How can a small protein grip a surface that mixes a glycine-rich loop, charges of both signs and oily patches? Every polar group it covers gives up water and needs a new partner. That is the problem this site on gluconokinase from Pseudomonadota poses for a 67-residue minibinder. All structures and binding effects here come from computation, not from laboratory tests.

Target sequence: MTAKPANAPLIIIVMGVSGCGKSSVASQLATDLKGHFKDGDELHPASNIDKMAAGTPLSDEDRQPWLEDVARYAASQAQTHGICVIACSALKQTYRQTLSTAGNVVFVFLEGSQEMIGSRMSRREGHFMPDSLLLSQFAALEDPRKEDNVVTVSIEDDIPTISHNAVLALRKHGFWPAPA

Starting binder: RRLSPAARALLEVAFEDGFDAPPDLDGLVDFLAAPEIEPLIDSPDPASRRRAFELFLEYRRDFARPF

The predicted pose of the binder on its target:
């Protein structure tokens, strides 16, 4: 029994700082490309969940097994669905290297200024103060724009338009449709 | 509605790990401060805290939908 051949499996990782719209763009992009969406944050092992639930920050040693699980999940889902789209911040080059072991991986970097992203999140200042946490996210970000498997997309538009621009960038740079 | 120290710590840790923020931060704050959620976050019992985090993940999944 033989299924009809499809394009080579493609893994798309929508990355960027907290608040840039990773999950929304990744979900829309998966719909637009008829692929499978997963939020990488849902794949943390129980030990990471317990640590975060106790209010303790994760270390890079905590993140490494999680990133390996994300890579395995993405590879499996891309085989099944042709395309898997993952939301994952992927701020450091070593994280992107681990995720790239999944196979044919391209990162969609959602680019926006701290001011733009901050304005999308803030409503009442007394309850939760994201500006310092956002500054910390930008400080942790190791600029991905010159890496071979990264396309950059501005967040200056609404989610459907950002997703459309991601499709155009992926096609322009030869990542989608995936070469056979 | 003011977040307990534990609820604030949970949000800060989630934000630091790169969890995407919702467009309605006030709604997220209200969710974490709700009478059925806050005691789980504040509990000394690890299973209750894990349950709270799972409910947070379910709540957050709804912001992956269109703005």
């Amino acid at each position: 029994m033989t299924a009809k051949p499809a394009n080579a499996p493609l893994i798309i990782i929508v990355m960027g700082v907290s608040g840039c719209g990773k999950s929304s763009v990744a979900s829309q992009l998966a719909t637009d490309l008829k692929g499978h969406f997963k939020d990488g944050d849902e794949l943390h092992p129980a030990s990471n969940i317990d640590k975060m639930a106790a209010g303790t920050p994760l270390s890079d040693e905590d993140r490494q097994p999680w990133l390996e699980d994300v890579a395995r999940y993405a590879a499996s889902q891309a085989q099944t669905h042709g395309i898997c789209v993952i939301a994952c911040s992927a701020l450091k080059q070593t994280y992107r290297q681990t995720l790239s072991t999944a196979g044919n991986v391209v990162f969609v970097f959602l680019e926006g200024s701290q001011e733009m992203i901050g304005s999308r999140m803030s409503r009442r200042e007394g309850h939760f103060m994201p500006d310092s946490l956002l500054l910390s996210q930008f400080a942790a970000l190791e600029d991905p724009r010159k890496e071979d498997n990264v396309v950059t997309v501005s967040i200056e538009d609404d989610i459907p338009t950002i997703s459309h621009n991601a499709v155009l960038a992926l096609r322009k740079h030869g990542f989608w449709p995936a070469p056979a | 509605r003011r977040l307990s120290p534990a609820a604030r710590a949970l949000l800060e840790v989630a934000f630091e790990d790169g969890f995407d923020a919702p467009p309605d931060l006030d709604g997220l704050v209200d969710f974490l401060a709700a009478p059925e959620i806050e005691p789980l976050i504040d509990s000394p019992d690890p299973a209750s805290r894990r349950r709270a985090f799972e409910l947070f993940l379910e709540y957050r999944r709804d912001f992956a939908r269109p703005f």

Each variant is built on, and compared with, the best design so far, called the template. Replacements are always in the binder, and the target's residues are marked as such.

Should the variant with p.Asp17His, p.Leu25Val and p.Arg61Lys bind worse than the template?

Prediction: Yes, worse. In helix 1, Asp17 forms a salt bridge with target Arg63 and a hydrogen bond with target His44. Histidine keeps neither, only packing against target Met52 and Leu58. Val25 loses its packing on target Met121, and Lys61 the salt bridge to target Glu42. Any of these losses could matter, and the template stays.

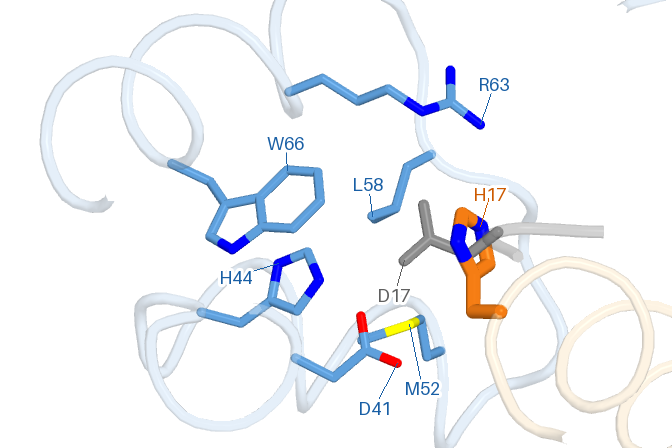
p.Asp17His near target His44, Met52 and Arg63, with the old side chain gray, the new one orange and target residues blue. The close-ups each come from a single predicted structure, whose polar contacts are dashed; the text goes by what most predictions agree on, which may be fewer bonds.

Do p.Ala9Leu, p.Asp26Ser and p.Arg49Met give the target a stronger partner?

Prediction: No, a far weaker one, with no reliable placement. In the template, Ala9 grazes target Gly55, Asp26 pairs with target Arg124, and Arg49 rests on target Ala53. Leucine may crowd the interface and serine cannot form a salt bridge, but the cause is unresolved.

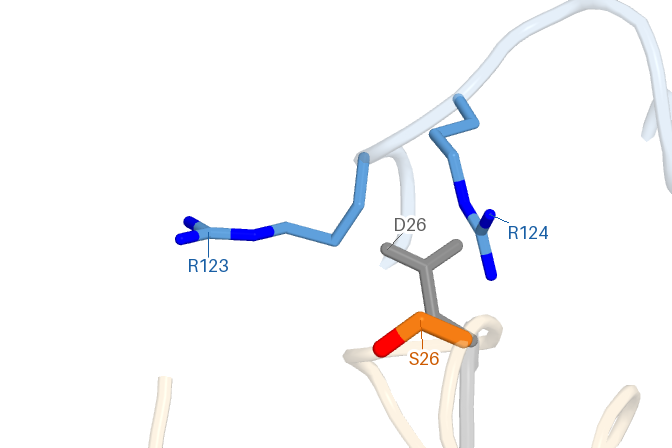
p.Asp26Ser, overlaid on the template's pose, with target Arg123 and Arg124.

What verdict would you give p.Ala14Leu with p.Ala64Arg?

Prediction: Favourable; modelled binding goes up. Leu14 in helix 1 only brushes target Ser18. In the binder's tail, Arg64 packs against target Ser23 and Phe37, where alanine barely reached the surface. The longer side chain plausibly helps, although contacts also shift along helix 1. This variant becomes the template.

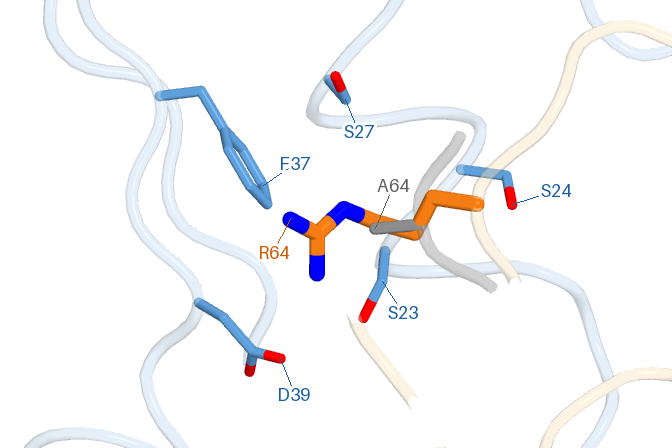
p.Ala64Arg with target Ser23, Phe37 and Asp39.

Where does the variant with p.Asp20Glu and p.Pro46Lys stand relative to the template?

Prediction: Ahead, so both replacements carry forward. Binder residue 20 sits in a loop facing the target's glycine-rich loop, whose backbone NH groups suit a carboxylate. Glutamate keeps the salt bridge to target Lys22 and trades hydrogen bonds with target Ser23 for one with target Gly21. In helix 4, Lys46 adds a salt bridge to target Asp50 where proline had no lasting contact. Either change could explain the gain.

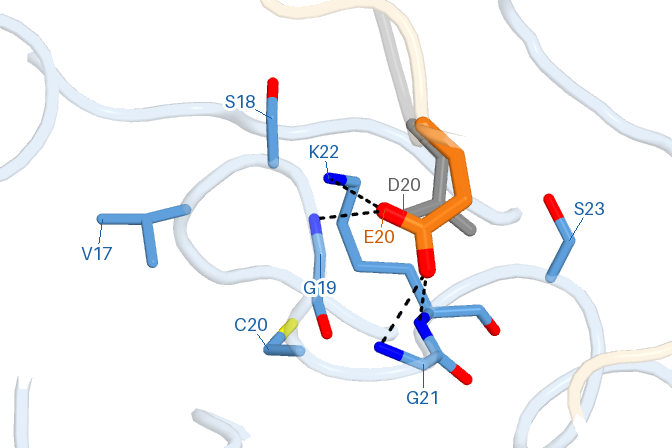
p.Asp20Glu beside the target loop from Val17 to Ser23.

Is the combination of p.Leu10Tyr, p.Gly18Tyr and p.Arg49Tyr harmful or helpful?

Prediction: Very harmful, apparently, and no dependable complex emerges. Gly18 lies close to target Ser18, Lys22 and Asp41, where a ring may not fit. Leu10 and Arg49 both border target Ala53, so added bulk there is also suspect.

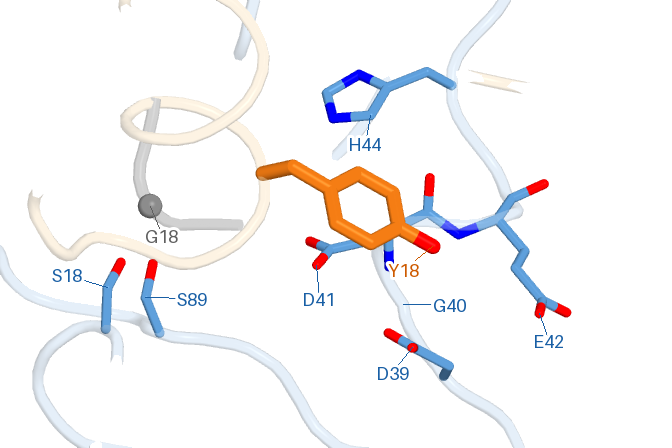
p.Gly18Tyr, overlaid on the template's pose, among target Ser18, Asp41 and Ser89.

True or false: the variant with p.Leu11Trp and p.Asp30Tyr would outperform the template.

Prediction: False, it would underperform. Leu11 packs against target Phe128, whereas the larger tryptophan meets target Met129 instead. In helix 2, Tyr30 gives up aspartate's salt bridge to target Arg124 and finds no substitute. Lost charge pairing and a disturbed fit are both plausible causes.

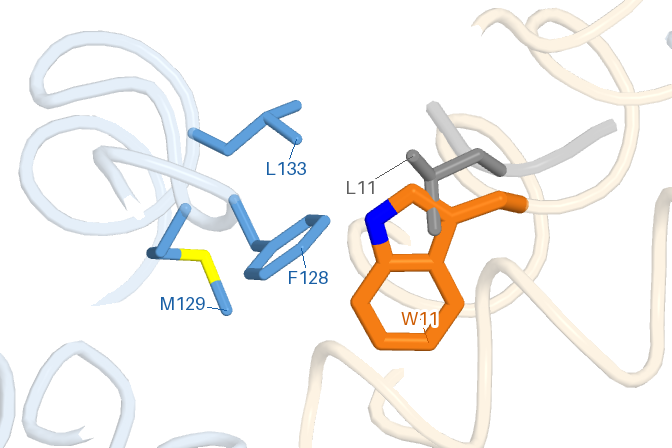
p.Leu11Trp with target Phe128, Met129 and Leu133.

Should p.Arg2His, p.Arg61Lys and p.Phe67Met weaken binding?

Prediction: No, it should stay about the same, and the template is kept. Binder positions 2 and 67, at the chain's ends, hold no lasting contact before or after. Lys61 only skims target Glu42, so arginine's salt bridge there seems dispensable. That shifts suspicion in the first variant toward binder positions 17 and 25.

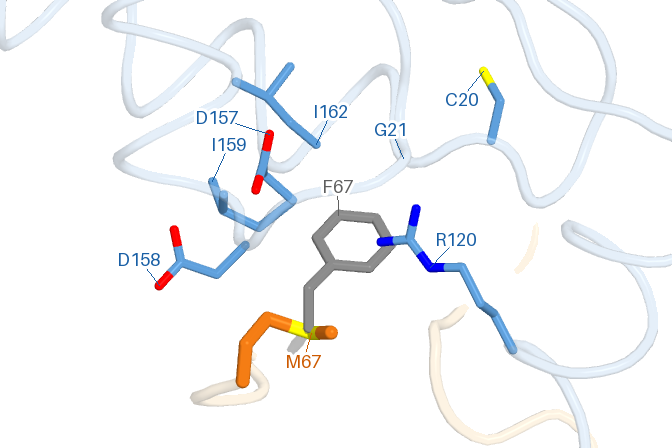
p.Phe67Met near target Arg120, Asp158 and Ile159.

Would p.Phe19Gln with p.Arg65Trp make a stronger partner?

Prediction: No, a weaker one. Phe19, in the loop after helix 1, packs against target Asp41, His44 and Met52. Glutamine still reaches all three, now hydrogen-bonding to the histidine, but is much less oily. Trp65 gains packing on target Gly19, Gly21, Ser24 and Ile159, while binder Glu20 loses its hydrogen bond to that same Gly21. The new contacts may come at the expense of better ones.

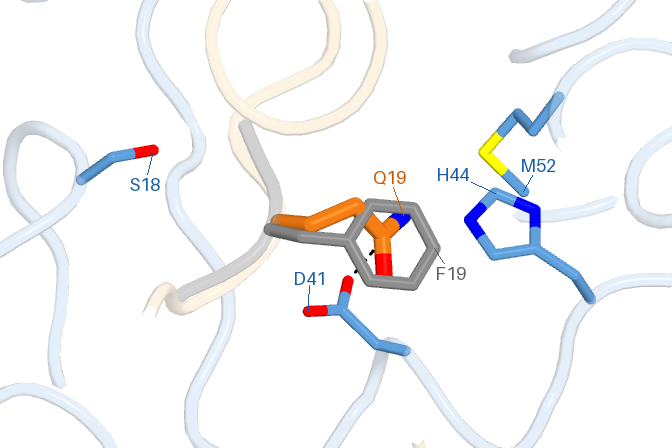
p.Phe19Gln with target Ser18, Asp41, His44 and Met52.

How would you judge p.Leu10Glu, p.Arg61Glu and p.Arg65His?

Prediction: Strongly unfavourable; modelled binding drops and the binder's position becomes uncertain. Glu61 puts a negative charge where arginine paired with target Glu42, and repulsion could cost more than merely losing that pair. Glu10 also brings charge near target Met52 and Ala53, while Arg65 had no stable contact to lose.

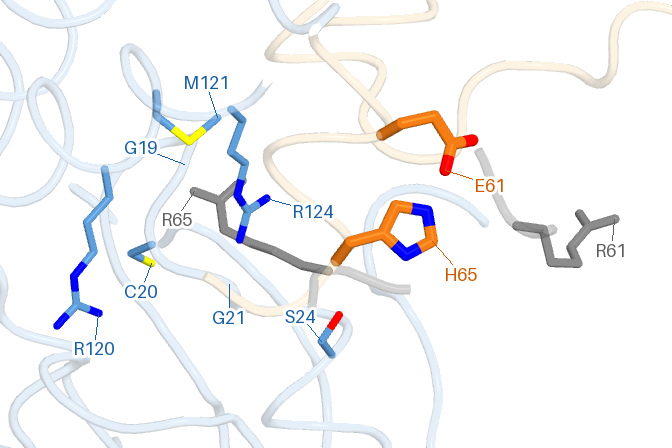
p.Arg65His and p.Arg61Glu, with target Gly19, Ser24 and Arg124.

Where would you place p.Asp17Glu, p.Phe19Ile and p.Glu54Tyr against the template?

Prediction: Ahead, making this the new template. Glu17 preserves aspartate's contacts, including the salt bridge to target Arg63 and a hydrogen bond to the backbone of target Leu58. Ile19 lets go of target His44 but still covers target Asp41 and Met52, so a ring appears unnecessary. Tyr54 in helix 4 packs against target Ile49, where glutamate had no regular partner. That nonpolar contact may contribute, though it is not tested alone.

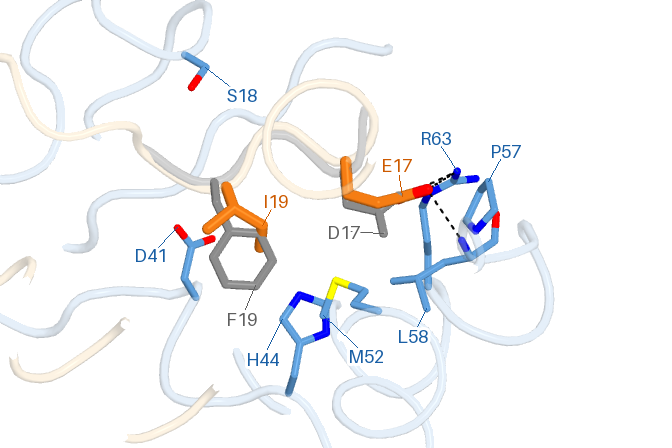
p.Asp17Glu and p.Phe19Ile with target Asp41, Met52, Leu58 and Arg63.

Do p.Leu25Ala, p.Asp26Trp and p.Lys46Val harm or help?

Prediction: Neither, apparently, so the template stands. Ala25 exchanges packing on target Met121 and Pro130 for a backbone hydrogen bond to target Arg124, which Trp26 touches more lightly than aspartate did. Val46 rests on target Asp50 as lysine did. These positions seem tolerant, unless gains and losses cancel.

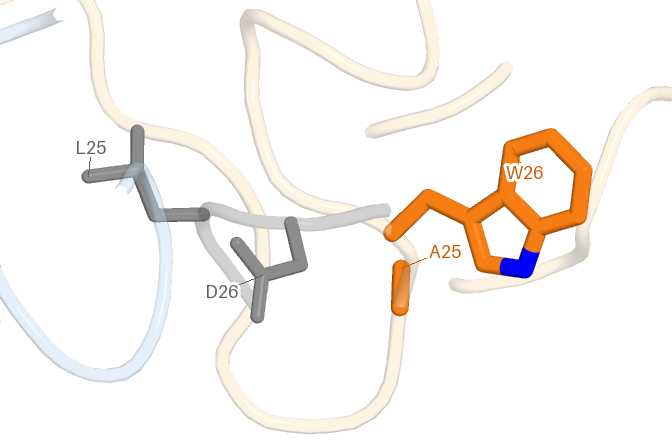
p.Leu25Ala and p.Asp26Trp, with the old binder overlaid on the new pose and no target residue near enough to draw.

True or false: p.Glu17Asp with p.Pro22Val would beat the template.

Prediction: False, it would fall far short, without a trustworthy binding position. Aspartate at binder position 17 reached target Arg63 in earlier templates, which points toward the other replacement. Pro22 hardly contacts target Met121, but its ring may stiffen the loop carrying binder Glu20. This remains an inference.

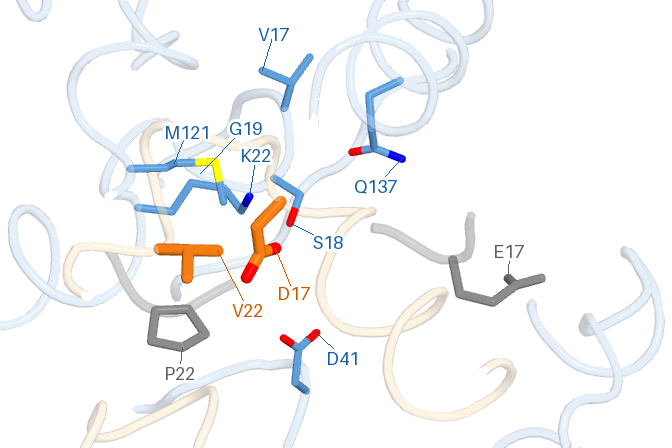
p.Glu17Asp and p.Pro22Val, overlaid on the template's pose, with target Ser18, Asp41 and Met121.

Should the variant with p.Glu20Arg and p.Phe53Glu bind worse?

Prediction: Yes, far worse, and it finds no convincing placement. Arginine brings positive charge to the spot where Glu20 pairs with target Lys22. Glutamate puts a charge where Phe53, in helix 4, covers target Ile49, Met52 and Ala53. Either mismatch could be enough.

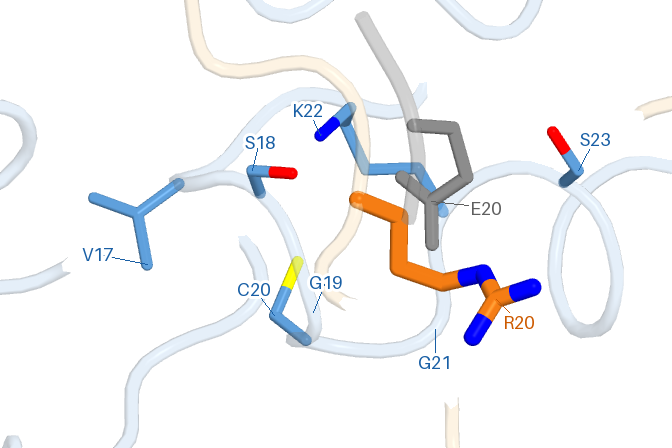
p.Glu20Arg, overlaid on the template's pose, beside target Gly19, Gly21 and Lys22.

Do p.Glu16Ile, p.Ala21Leu and p.Arg60Lys offer the target a stronger partner?

Prediction: Yes, a stronger one, which takes over as template. Ile16 packs against target Pro57 as glutamate did, perhaps suiting that nonpolar ring better. Leu21 packs against target Ser18 in place of alanine's backbone hydrogen bond. Lys60 keeps the salt bridges to target Asp39 and Asp41. Elsewhere, binder Glu20 gains a hydrogen bond to target Gly19 and binder Arg64 loses its salt bridges, so no single change can claim the credit.

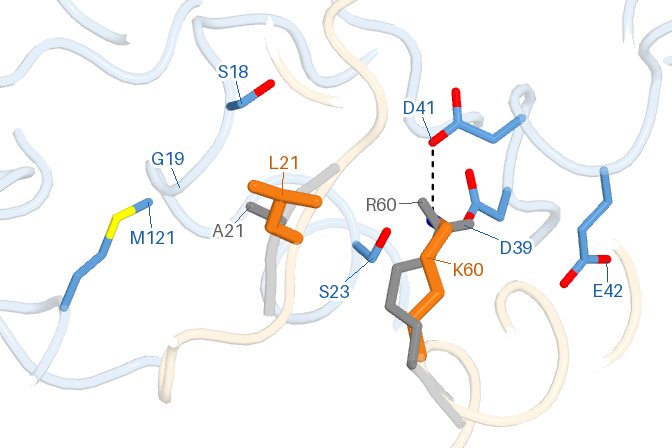
p.Arg60Lys and p.Ala21Leu with target Ser18, Asp39 and Asp41.

What is your verdict on p.Leu14Tyr, p.Glu17Gln and p.Arg50His?

Prediction: Strongly unfavourable; computed binding goes down. Gln17 still hydrogen-bonds to target Arg63, and His50 to target Asp50, but both links were salt bridges before. Tyr14 makes no lasting contact where leucine brushed target Ser18. Charge may therefore matter beyond hydrogen bonding, though the bulky tyrosine could share the blame.

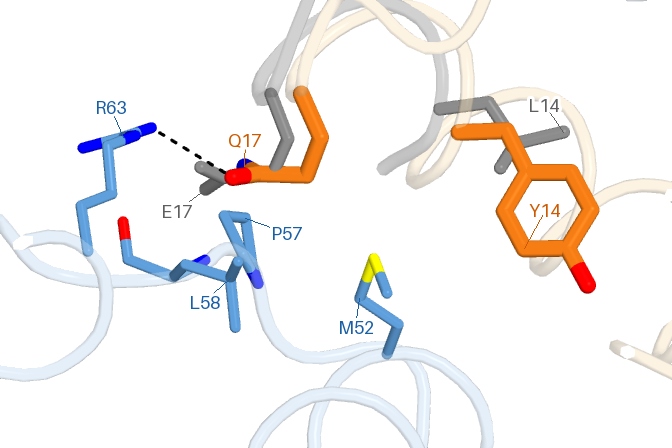
p.Glu17Gln and p.Leu14Tyr with target Met52, Pro57, Leu58 and Arg63.

Where does the variant with p.Leu10Tyr and p.Glu20Lys stand?

Prediction: Far behind. Lys20 finds salt bridges with target Asp39 and Asp41, but abandons glutamate's hydrogen bonds to the glycine-rich loop and its pairing with target Lys22. The new bridges seem a poor exchange. Tyr10 packs against target Ala53, yet it also appeared in an earlier variant that fared badly and cannot be cleared.

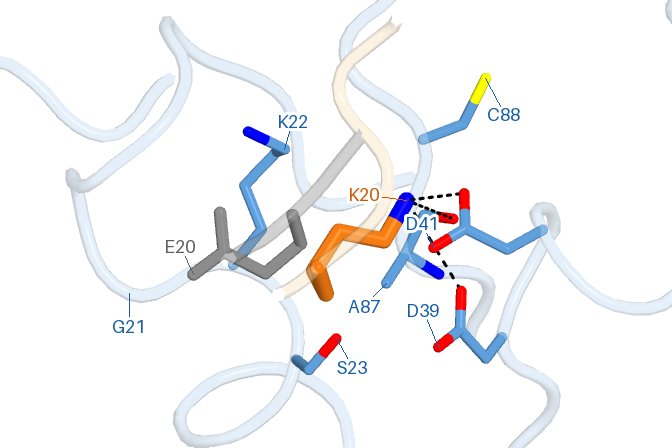
p.Glu20Lys with target Lys22, Asp39, Asp41 and Ala87.

The best design overall is the template that gained p.Glu16Ile, p.Ala21Leu and p.Arg60Lys, and it also carries Leu14, Glu17, Ile19, Glu20, Lys46, Tyr54 and Arg64. It is predicted to bind far better than the starting binder, with a confidently modelled interface.

Final binder: RRLSPAARALLEVLFIEGIELPPDLDGLVDFLAAPEIEPLIDSPDKASRRRAFYLFLEYKRDFRRPF

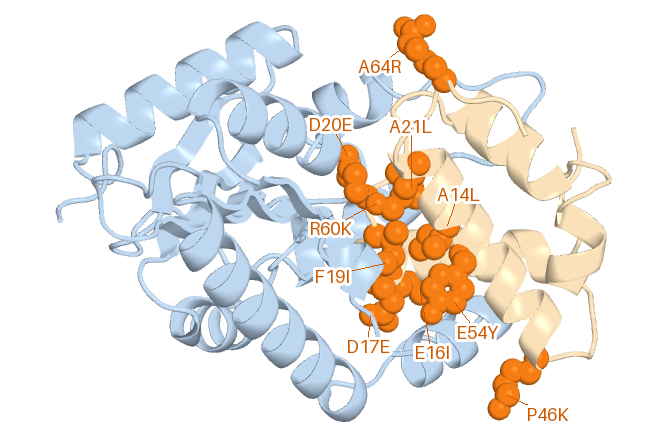
The final complex, with the target pale blue, the binder pale orange and side chains that differ from the start as orange spheres.

What, then, does this target want? Since replacements always came in groups, the lessons are patterns rather than proofs. The predictions favour an acid at binder position 20, for the target's glycine-rich loop and Lys22, and another at 17, for target Arg63. They also favour keeping Asp30 opposite target Arg124, and positive side chains at binder positions 50 and 60 opposite target Asp50, Asp39 and Asp41.

Around these charges, the predictions favour nonpolar packing. Binder Val13, Ile16, Ile19, Phe53 and Tyr54 cover the patch formed by target Ile49, Met52 and Pro57. Binder Leu11 meets target Phe128, while binder Phe15 lies against target Met121, Pro130, Leu133 and Leu134.

On the binder, the modelled results argue against positive charge at 20, neutral residues at 17, acids at 53 or 61, and extra bulk at 10, 11 or 18. Gly18 and Pro22 are safest left in place.